Researcher: The target is recombinase RecA from Capnocytophaga, possibly just one domain of it.

Target sequence: MSFTTQQRKELTALKGIGDVFVTRLEQMGLDSVDKLAEASVDFILSAGAAITKSTCYKNSPQARKAAEEAIYWATEKLKKENVT

Starting antibody Fv, numbered sequentially along each chain: VH: QVQLVESGGGVVRPGRSLRLSCAASGFTFSNHSMNWVRQAPGKGLEWVAYIFYTGDMIYYRDSVKGRFTISRDDSKNTLYLQMNSLRTEDTAVYYCARDEPVVDSRGLIAYVMDVWGLGTTVTVSS VL: DIVMTQSPLSLSVTPGEPASISCRSSQSLLFIRGLRFLDWYLQKPGHSPQLLIYLASNRFSGVPDRFSGSGSGTEYTLKISRVEAEDVGVYYCMQDLQYPITFGQGTKLEIK

A model of the two together, with the target as the first chain:
């Protein structure tokens, strides 16, 4: 499963998030709104470090902020789904 | 230092329009989702509208849908509420409030309304 | 809509004594990973609201440790261990699990 075209457009509008980051989310199995909302920042950073083969990735303030923004987006999307 | 200042309130007759502004200073406005919350005289708090910081997600309470429009202009650090077809039950003090990230004891992140403006008064009467 | 019901609606407390305010939601406020989307606000006389407790039990920055929150599911409690004169105002619980965001009716706390 992967994010829809609209979801991907919304994710790439988030501060610090581009197409590469969204692809990483999908590669680590966070390929739907539900799964992304359940993720922890530490999981995303650890899995991202493994995917990029970069020990510096896990300590990146930019990567941490991007993970936080992605989880925020997913949380707010789920709240909307419960409105009607 | 962080400050929100509402303006644009006034006294109007039913069916008229008003536009509220919320001027932000002391923080990076474009990074924050924003809310409008109102309070009728002598009554409790009532959430009105929300806009996500990208502008992609907007939510309203049912009683204002189709009449009110929330918007933001990040270049002016300003949040807006366009209020059309005003009714007497819209009479209230209107607050803007910013969302701020907070962390729970387990390190999970949520967003809360940490800073509120002083409010602007809207009175709708014949 | 999630209906938030507070009790009592008014509370008169002798300085130094404890106070307790209850908040009931019409449906569970539990979210994914056990997040409890229930916040508490205080509106002091003549002021805009201020955040006290977020995610049911976490004190916001600068809030005295005499304030505590607890609860889960549909029932939540705000406790003040020793009420002070500065605690006067109206207390609101709020849910932001789903839109529309909703508040309780408010509990007015006064000093005896």
């Amino acid at each position: 499963m992967s994010f829809t075209t609209q979801q991907r457009k919304e994710l790439t509008a988030l501060k610090g998030i581009g197409d590469v980051f969204v692809t990483r989310l999908e590669q680590m199995g966070l390929d739907s709104v539900d799964k992304l909302a359940e993720a922890s920042v530490d999981f995303i950073l650890s899995a991202g470090a493994a995917i990029t083969k970069s020990t510096c990735y896990k300590n990146s303030p930019q990567a941490r902020k991007a993970a936080e923004e992605a989880i925020y987006w997913a949380t707010e999307k789920l709240k909307k789904e419960n409105v009607t | 230092q962080v400050q929100l200042v509402e303006s644009g309130g006034g006294v109007v007759r039913p069916g008229r329009s008003l536009r509220l502004s919320c001027a932000a200073s002391g923080f990076t406005f474009s990074n924050h989702s924003m809310n409008w919350v109102r309070q009728a005289p002598g009554k409790g708090l009532e959430w009105v509208a929300y806009i996500f910081y990208t502008g992609d997600m907007i939510y309203y309470r049912d009683s204002v849908k189709g009449r009110f429009t929330i918007s933001r202009d990040d270049s002016k650090n300003t949040l807006y509420l366009q209020m059309n077809s005003l009714r007497t039950e819209d009479t209230a003090v209107y607050y803007c409030a910013r969302d701020e990230p907070v962390v729970d004891s387990r390190g999970l992140i949520a967003y809360v309304m940490d800073v509120w403006g002083l409010g602007t008064t809207v009175t709708v009467s014949s | 809509d999630i209906v938030m019901t507070q009790s009592p609606l008014s509370l008169s407390v002798t300085p130094g004594e404890p106070a307790s305010i209850s908040c009931r939601s019409s449906q569970s406020l539990l979210f994914i990973r056990g997040l409890r989307f229930l916040d508490w606000y205080l509106q002091k006389p003549g002021h805009s609201p201020q955040l006290l407790i977020y995610l049911a039990s976490n004190r916001f920055s600068g809030v005295p440790d005499r304030f505590s929150g607890s609860g889960s599911g549909t029932e939540y409690t705000l406790k003040i261990s020793r009420v002070e004169a500065e605690d006067v105002g109206v207390y609101y619980c709020m849910q932001d699990l789903q839109y529309p965001i909703t508040f309780g009716q408010g509990t007015k706390l006064e000093i005896k």

Modeller: All the structures and binding outcomes we discuss are computed, not measured.

Researcher: Heavy S33 hydrogen-bonds to target Y72. Does heavy S33D give the target a stronger partner than our template, the starting antibody?

Modeller: No, a weaker one is predicted. The aspartate cannot be placed reliably, so the reason is uncertain, but a charge may be poorly tolerated beside that aromatic ring.

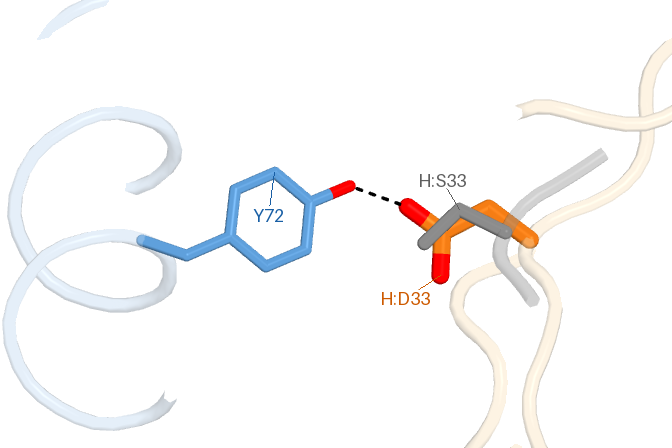
Heavy S33D near target Y72, with the old side chain gray, the new one orange and the target blue. Only one of the repeated predictions is pictured each time, with dashes for its possible hydrogen bonds; some don't hold up in repeat predictions, and the text doesn't count them.

Researcher: Heavy T54 rests against target A13 and L14. What would you expect heavy T54H to do to binding?

Modeller: Probably weaken it. The histidine's position is unclear, though its ring may be too bulky for the spot threonine occupies.

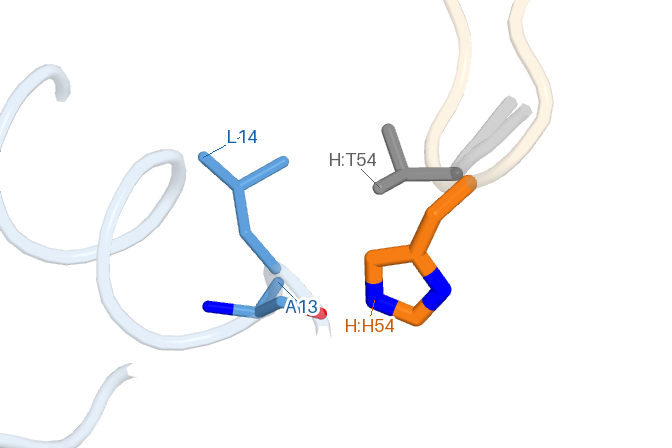
Heavy T54H with target A13 and L14.

Researcher: Heavy V103, in CDR-H3, has no consistent contact with the target. Does heavy V103Y outperform the template?

Modeller: Yes, it outperforms in predicted binding and becomes the template. The tyrosine hydrogen-bonds to target E68, using reach and a hydroxyl that valine lacks. That apparently outweighs a lost hydrogen bond between light R33 and the backbone of target A39.

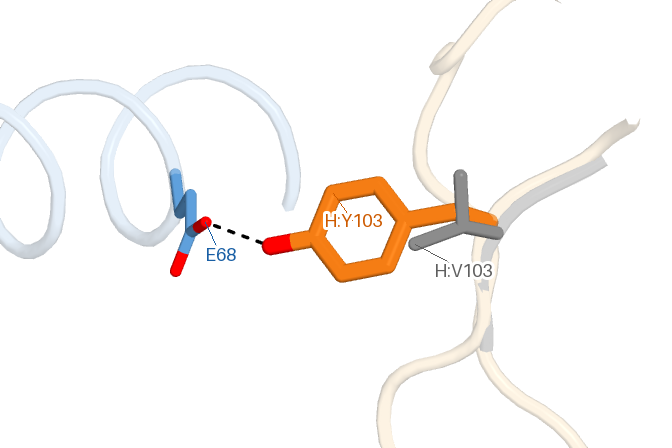
Heavy V103Y with target E68.

Researcher: Heavy S30 grazes target K15. True or false: heavy S30R changes binding very little.

Modeller: True, as modelled, so the template stays. Arginine brings a positive charge near K15, while heavy N31 gains contact with that lysine and light R33 regains its bond to target A39. These effects may cancel.

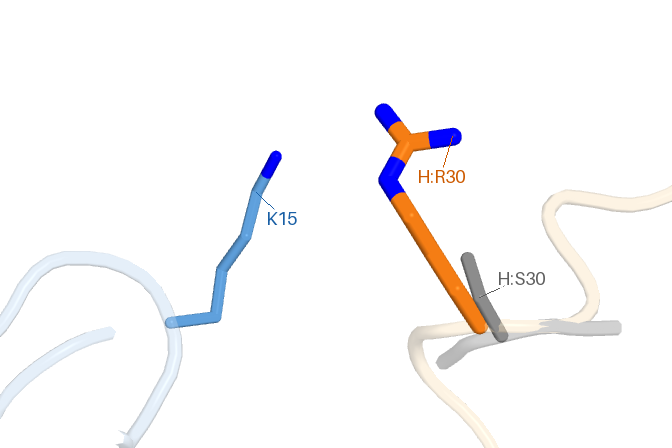
Heavy S30R with target K15.

Researcher: Light L97 only brushes target K79. True or false: with light L97R, the antibody no longer binds as well as the template.

Modeller: False; it is predicted to bind better, and the replacement is carried forward. Arginine makes only glancing contact with target K79 and T84, so the contacts do not explain the gain.

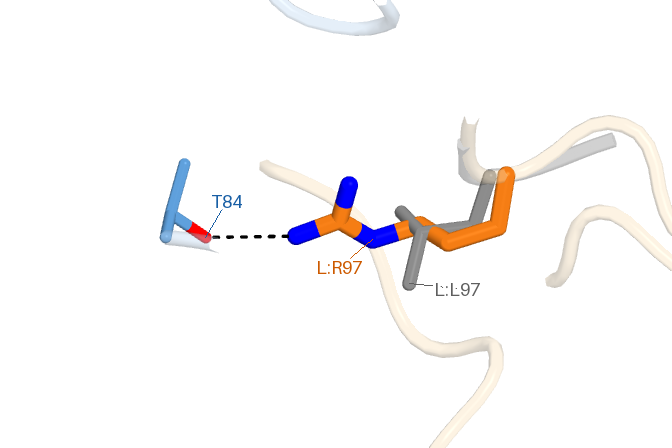
Light L97R with target T84.

Researcher: Heavy Y53 lies against target L14, E69 and Y72, and hydrogen-bonds to E69 and the backbone of target K15. How does heavy Y53R affect the bound state?

Modeller: The modelled bound state is greatly destabilised. Arginine forms a salt bridge with E69 but gives up L14, K15 and Y72. One charge pair seems a poor substitute for a ring and hydroxyl that engage several neighbours together.

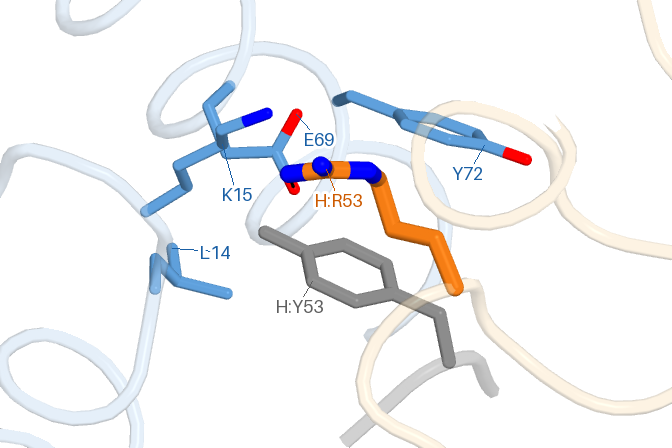
Heavy Y53R with target L14, K15, E69 and Y72.

Researcher: Light R33 touches target E38 and hydrogen-bonds to the backbone of target A37. Does light R33F make a stronger partner?

Modeller: No, a weaker one, by prediction. Phenylalanine sits against target E38 and A39, but its ring cannot supply that hydrogen bond, and light F37 loses contact with target T75. This acidic neighbourhood probably suits a positive hydrogen-bond donor better.

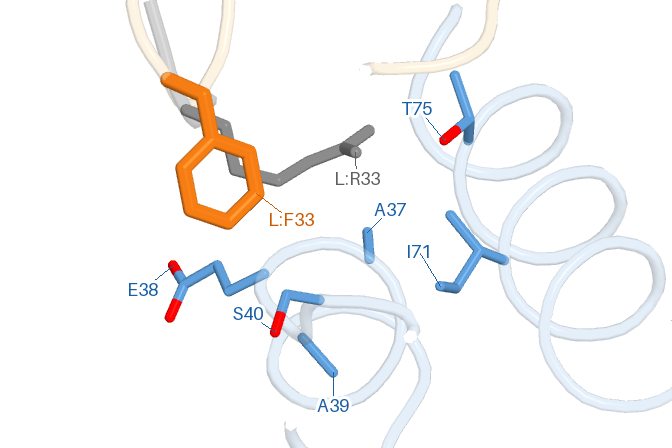
Light R33F with target A37, E38, A39 and T75.

Researcher: Back to heavy T54, beside target A13 and L14. What should heavy T54D do to binding strength?

Modeller: I expect it to weaken binding sharply. Like histidine, aspartate has no reliable placement here. Both lack threonine's branching methyl group, which may suit these nonpolar neighbours, and burying a charge could add a further cost.

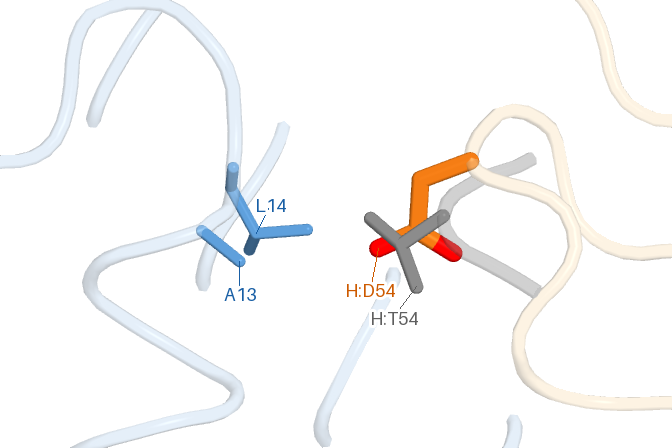
Heavy T54D with target A13 and L14.

Researcher: Heavy D56 touches target E10, putting two negative charges close together. Does the heavy D56S design outperform the template?

Modeller: Yes, its computed binding is better, and it takes over as the template. Serine keeps the E10 contact, and heavy Y103 gains packing against target E68. Relief of charge repulsion is the likely reason.

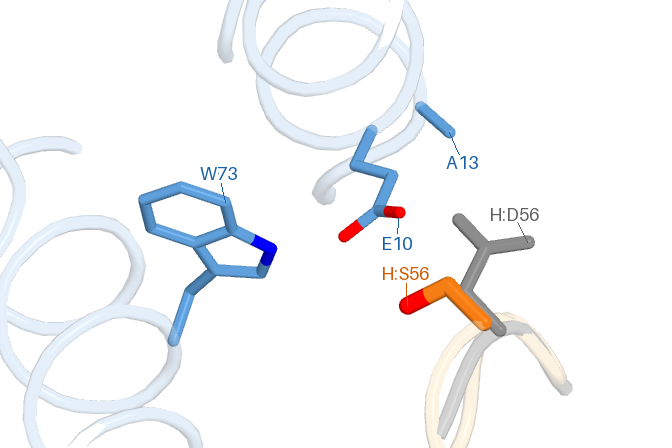
Heavy D56S with target E10, A13 and W73.

Researcher: Light F31 leans on target T75 and L78. True or false: light F31Q makes little difference to binding.

Modeller: False; predicted binding deteriorates. Glutamine leaves both residues and merely skims target A37. A flexible, polar side chain probably covers this patch less well than a hydrophobic ring.

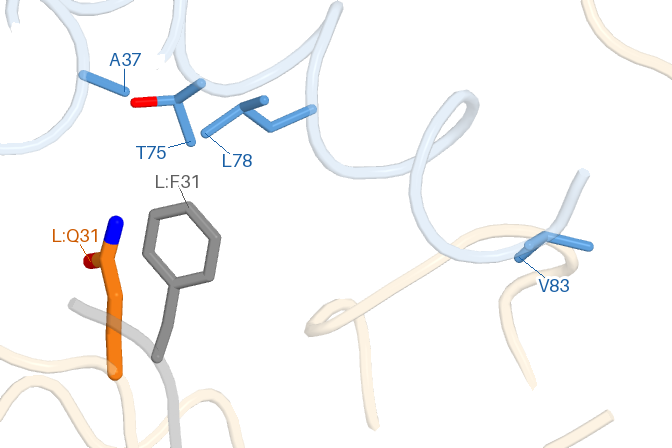
Light F31Q with target A37, T75, L78 and V83.

Researcher: Heavy L108 makes no lasting contact with the target. True or false: heavy L108Q binds less well than the template.

Modeller: False; it binds better in the predictions, so this design is now the template. Glutamine makes no lasting contact either, which leaves the improvement unexplained.

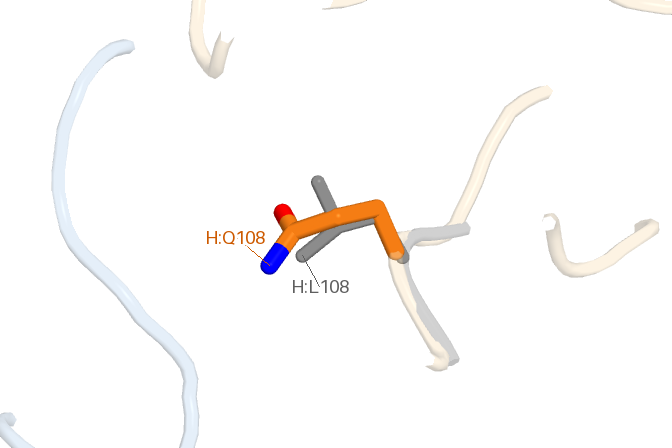
Heavy L108Q, with no target residue near enough to show.

Researcher: Heavy S33 still hydrogen-bonds to target Y72. How would you characterise the impact of heavy S33I on the bound state?

Modeller: It is strongly destabilised in the model. Isoleucine contacts target Y72 and E76, but the hydrogen bond is gone. Although heavy Y50 gains a bond to E76, heavy F52 loses its E76 contact and heavy Y53 its bond to the target K15 backbone. Together with the aspartate result, this suggests that the site needs a small, neutral hydrogen-bonding residue.

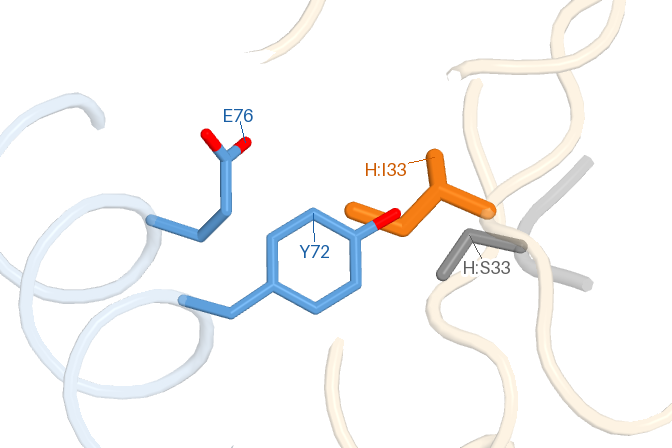
Heavy S33I with target Y72 and E76.

Researcher: Heavy Y50 sits against target E76. Does heavy Y50K give the target a stronger partner?

Modeller: No, a far weaker one is predicted. Lysine forms a salt bridge with E76, and heavy K65 no longer lies near the like charge of target K80, but heavy M57 loses contact with target W73. The tyrosine ring may support the surrounding packing in a way lysine cannot.

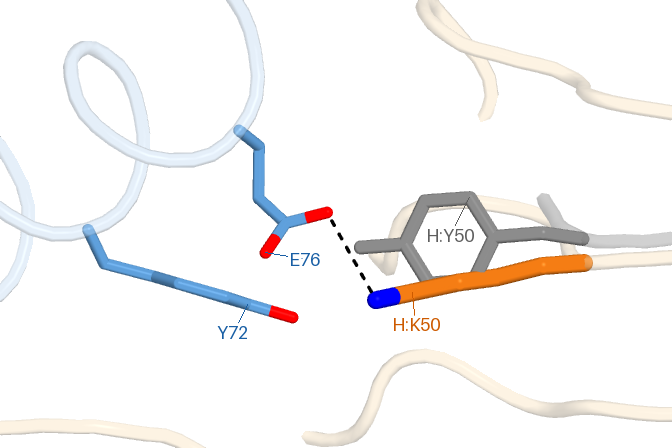
Heavy Y50K with target Y72 and E76.

Researcher: Heavy Y111 contacts target Y72. Does heavy Y111L outperform the template at binding?

Modeller: No, it is computed to underperform. Leucine touches target Y72 and E76, and some contacts form elsewhere. However, heavy I109 shifts from target E68 to Y72, heavy Y103 loses its bond to E68, and heavy Y53 loses packing against target E69. The larger ring may help hold these residues in place.

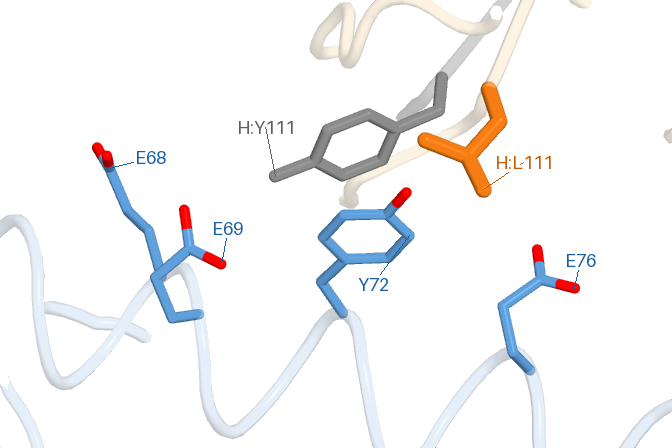
Heavy Y111L with target E68, E69, Y72 and E76.

Researcher: Light I32 lies against target E38 and T75. True or false: light I32V hardly changes binding.

Modeller: True, according to the predictions, and the template keeps isoleucine. The shorter valine retains E38 but not T75, suggesting that the second contact contributes little.

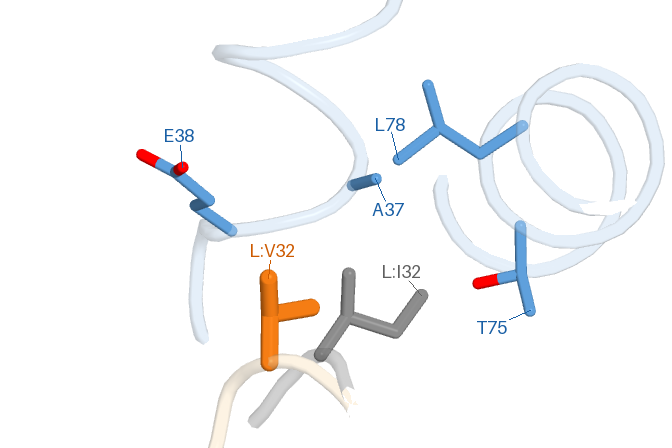
Light I32V with target A37, E38, T75 and L78.

Researcher: Which design ranks best overall?

Modeller: The one with heavy D56S+V103Y+L108Q and light L97R. Its predicted binding is far better than the starting antibody's, and its interface is modelled with confidence.

Its sequence: VH: QVQLVESGGGVVRPGRSLRLSCAASGFTFSNHSMNWVRQAPGKGLEWVAYIFYTGSMIYYRDSVKGRFTISRDDSKNTLYLQMNSLRTEDTAVYYCARDEPVYDSRGQIAYVMDVWGLGTTVTVSS VL: DIVMTQSPLSLSVTPGEPASISCRSSQSLLFIRGLRFLDWYLQKPGHSPQLLIYLASNRFSGVPDRFSGSGSGTEYTLKISRVEAEDVGVYYCMQDRQYPITFGQGTKLEIK

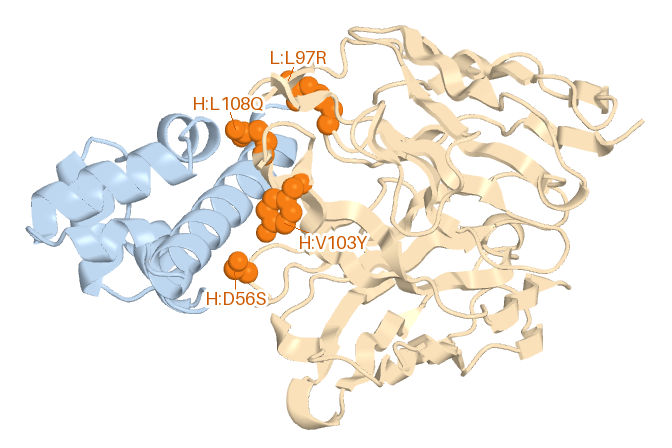
The whole final complex, with the target pale blue, the antibody pale orange and side chains that differ from the start as orange spheres.

Researcher: What does this target want from a binder?

Modeller: The predictions favor aromatic rings around the target helix bearing E69, Y72, W73 and E76. Heavy Y50, Y53 and Y111 each beat a nonaromatic replacement, and heavy F52 and M57 pack alongside them. Small, neutral residues are preferred nearby: heavy S33 at target Y72, heavy T54 at target A13 and L14, and heavy S56 at target E10. Heavy Y103 supplies a hydroxyl that reaches target E68.

On the light chain, they favor hydrophobic F31 by target L78 and hydrogen-bonding R33 by target A37 and E38, while position 32 accepts isoleucine or valine. Light D96 and Y99 hold target K79, though no replacement tests them. Light R97 and heavy Q108 are favored without a clear structural reason.

The predictions argue against an acid beside target E10, added bulk or charge at heavy 33 and 54, and trading a well-packed tyrosine for a salt bridge.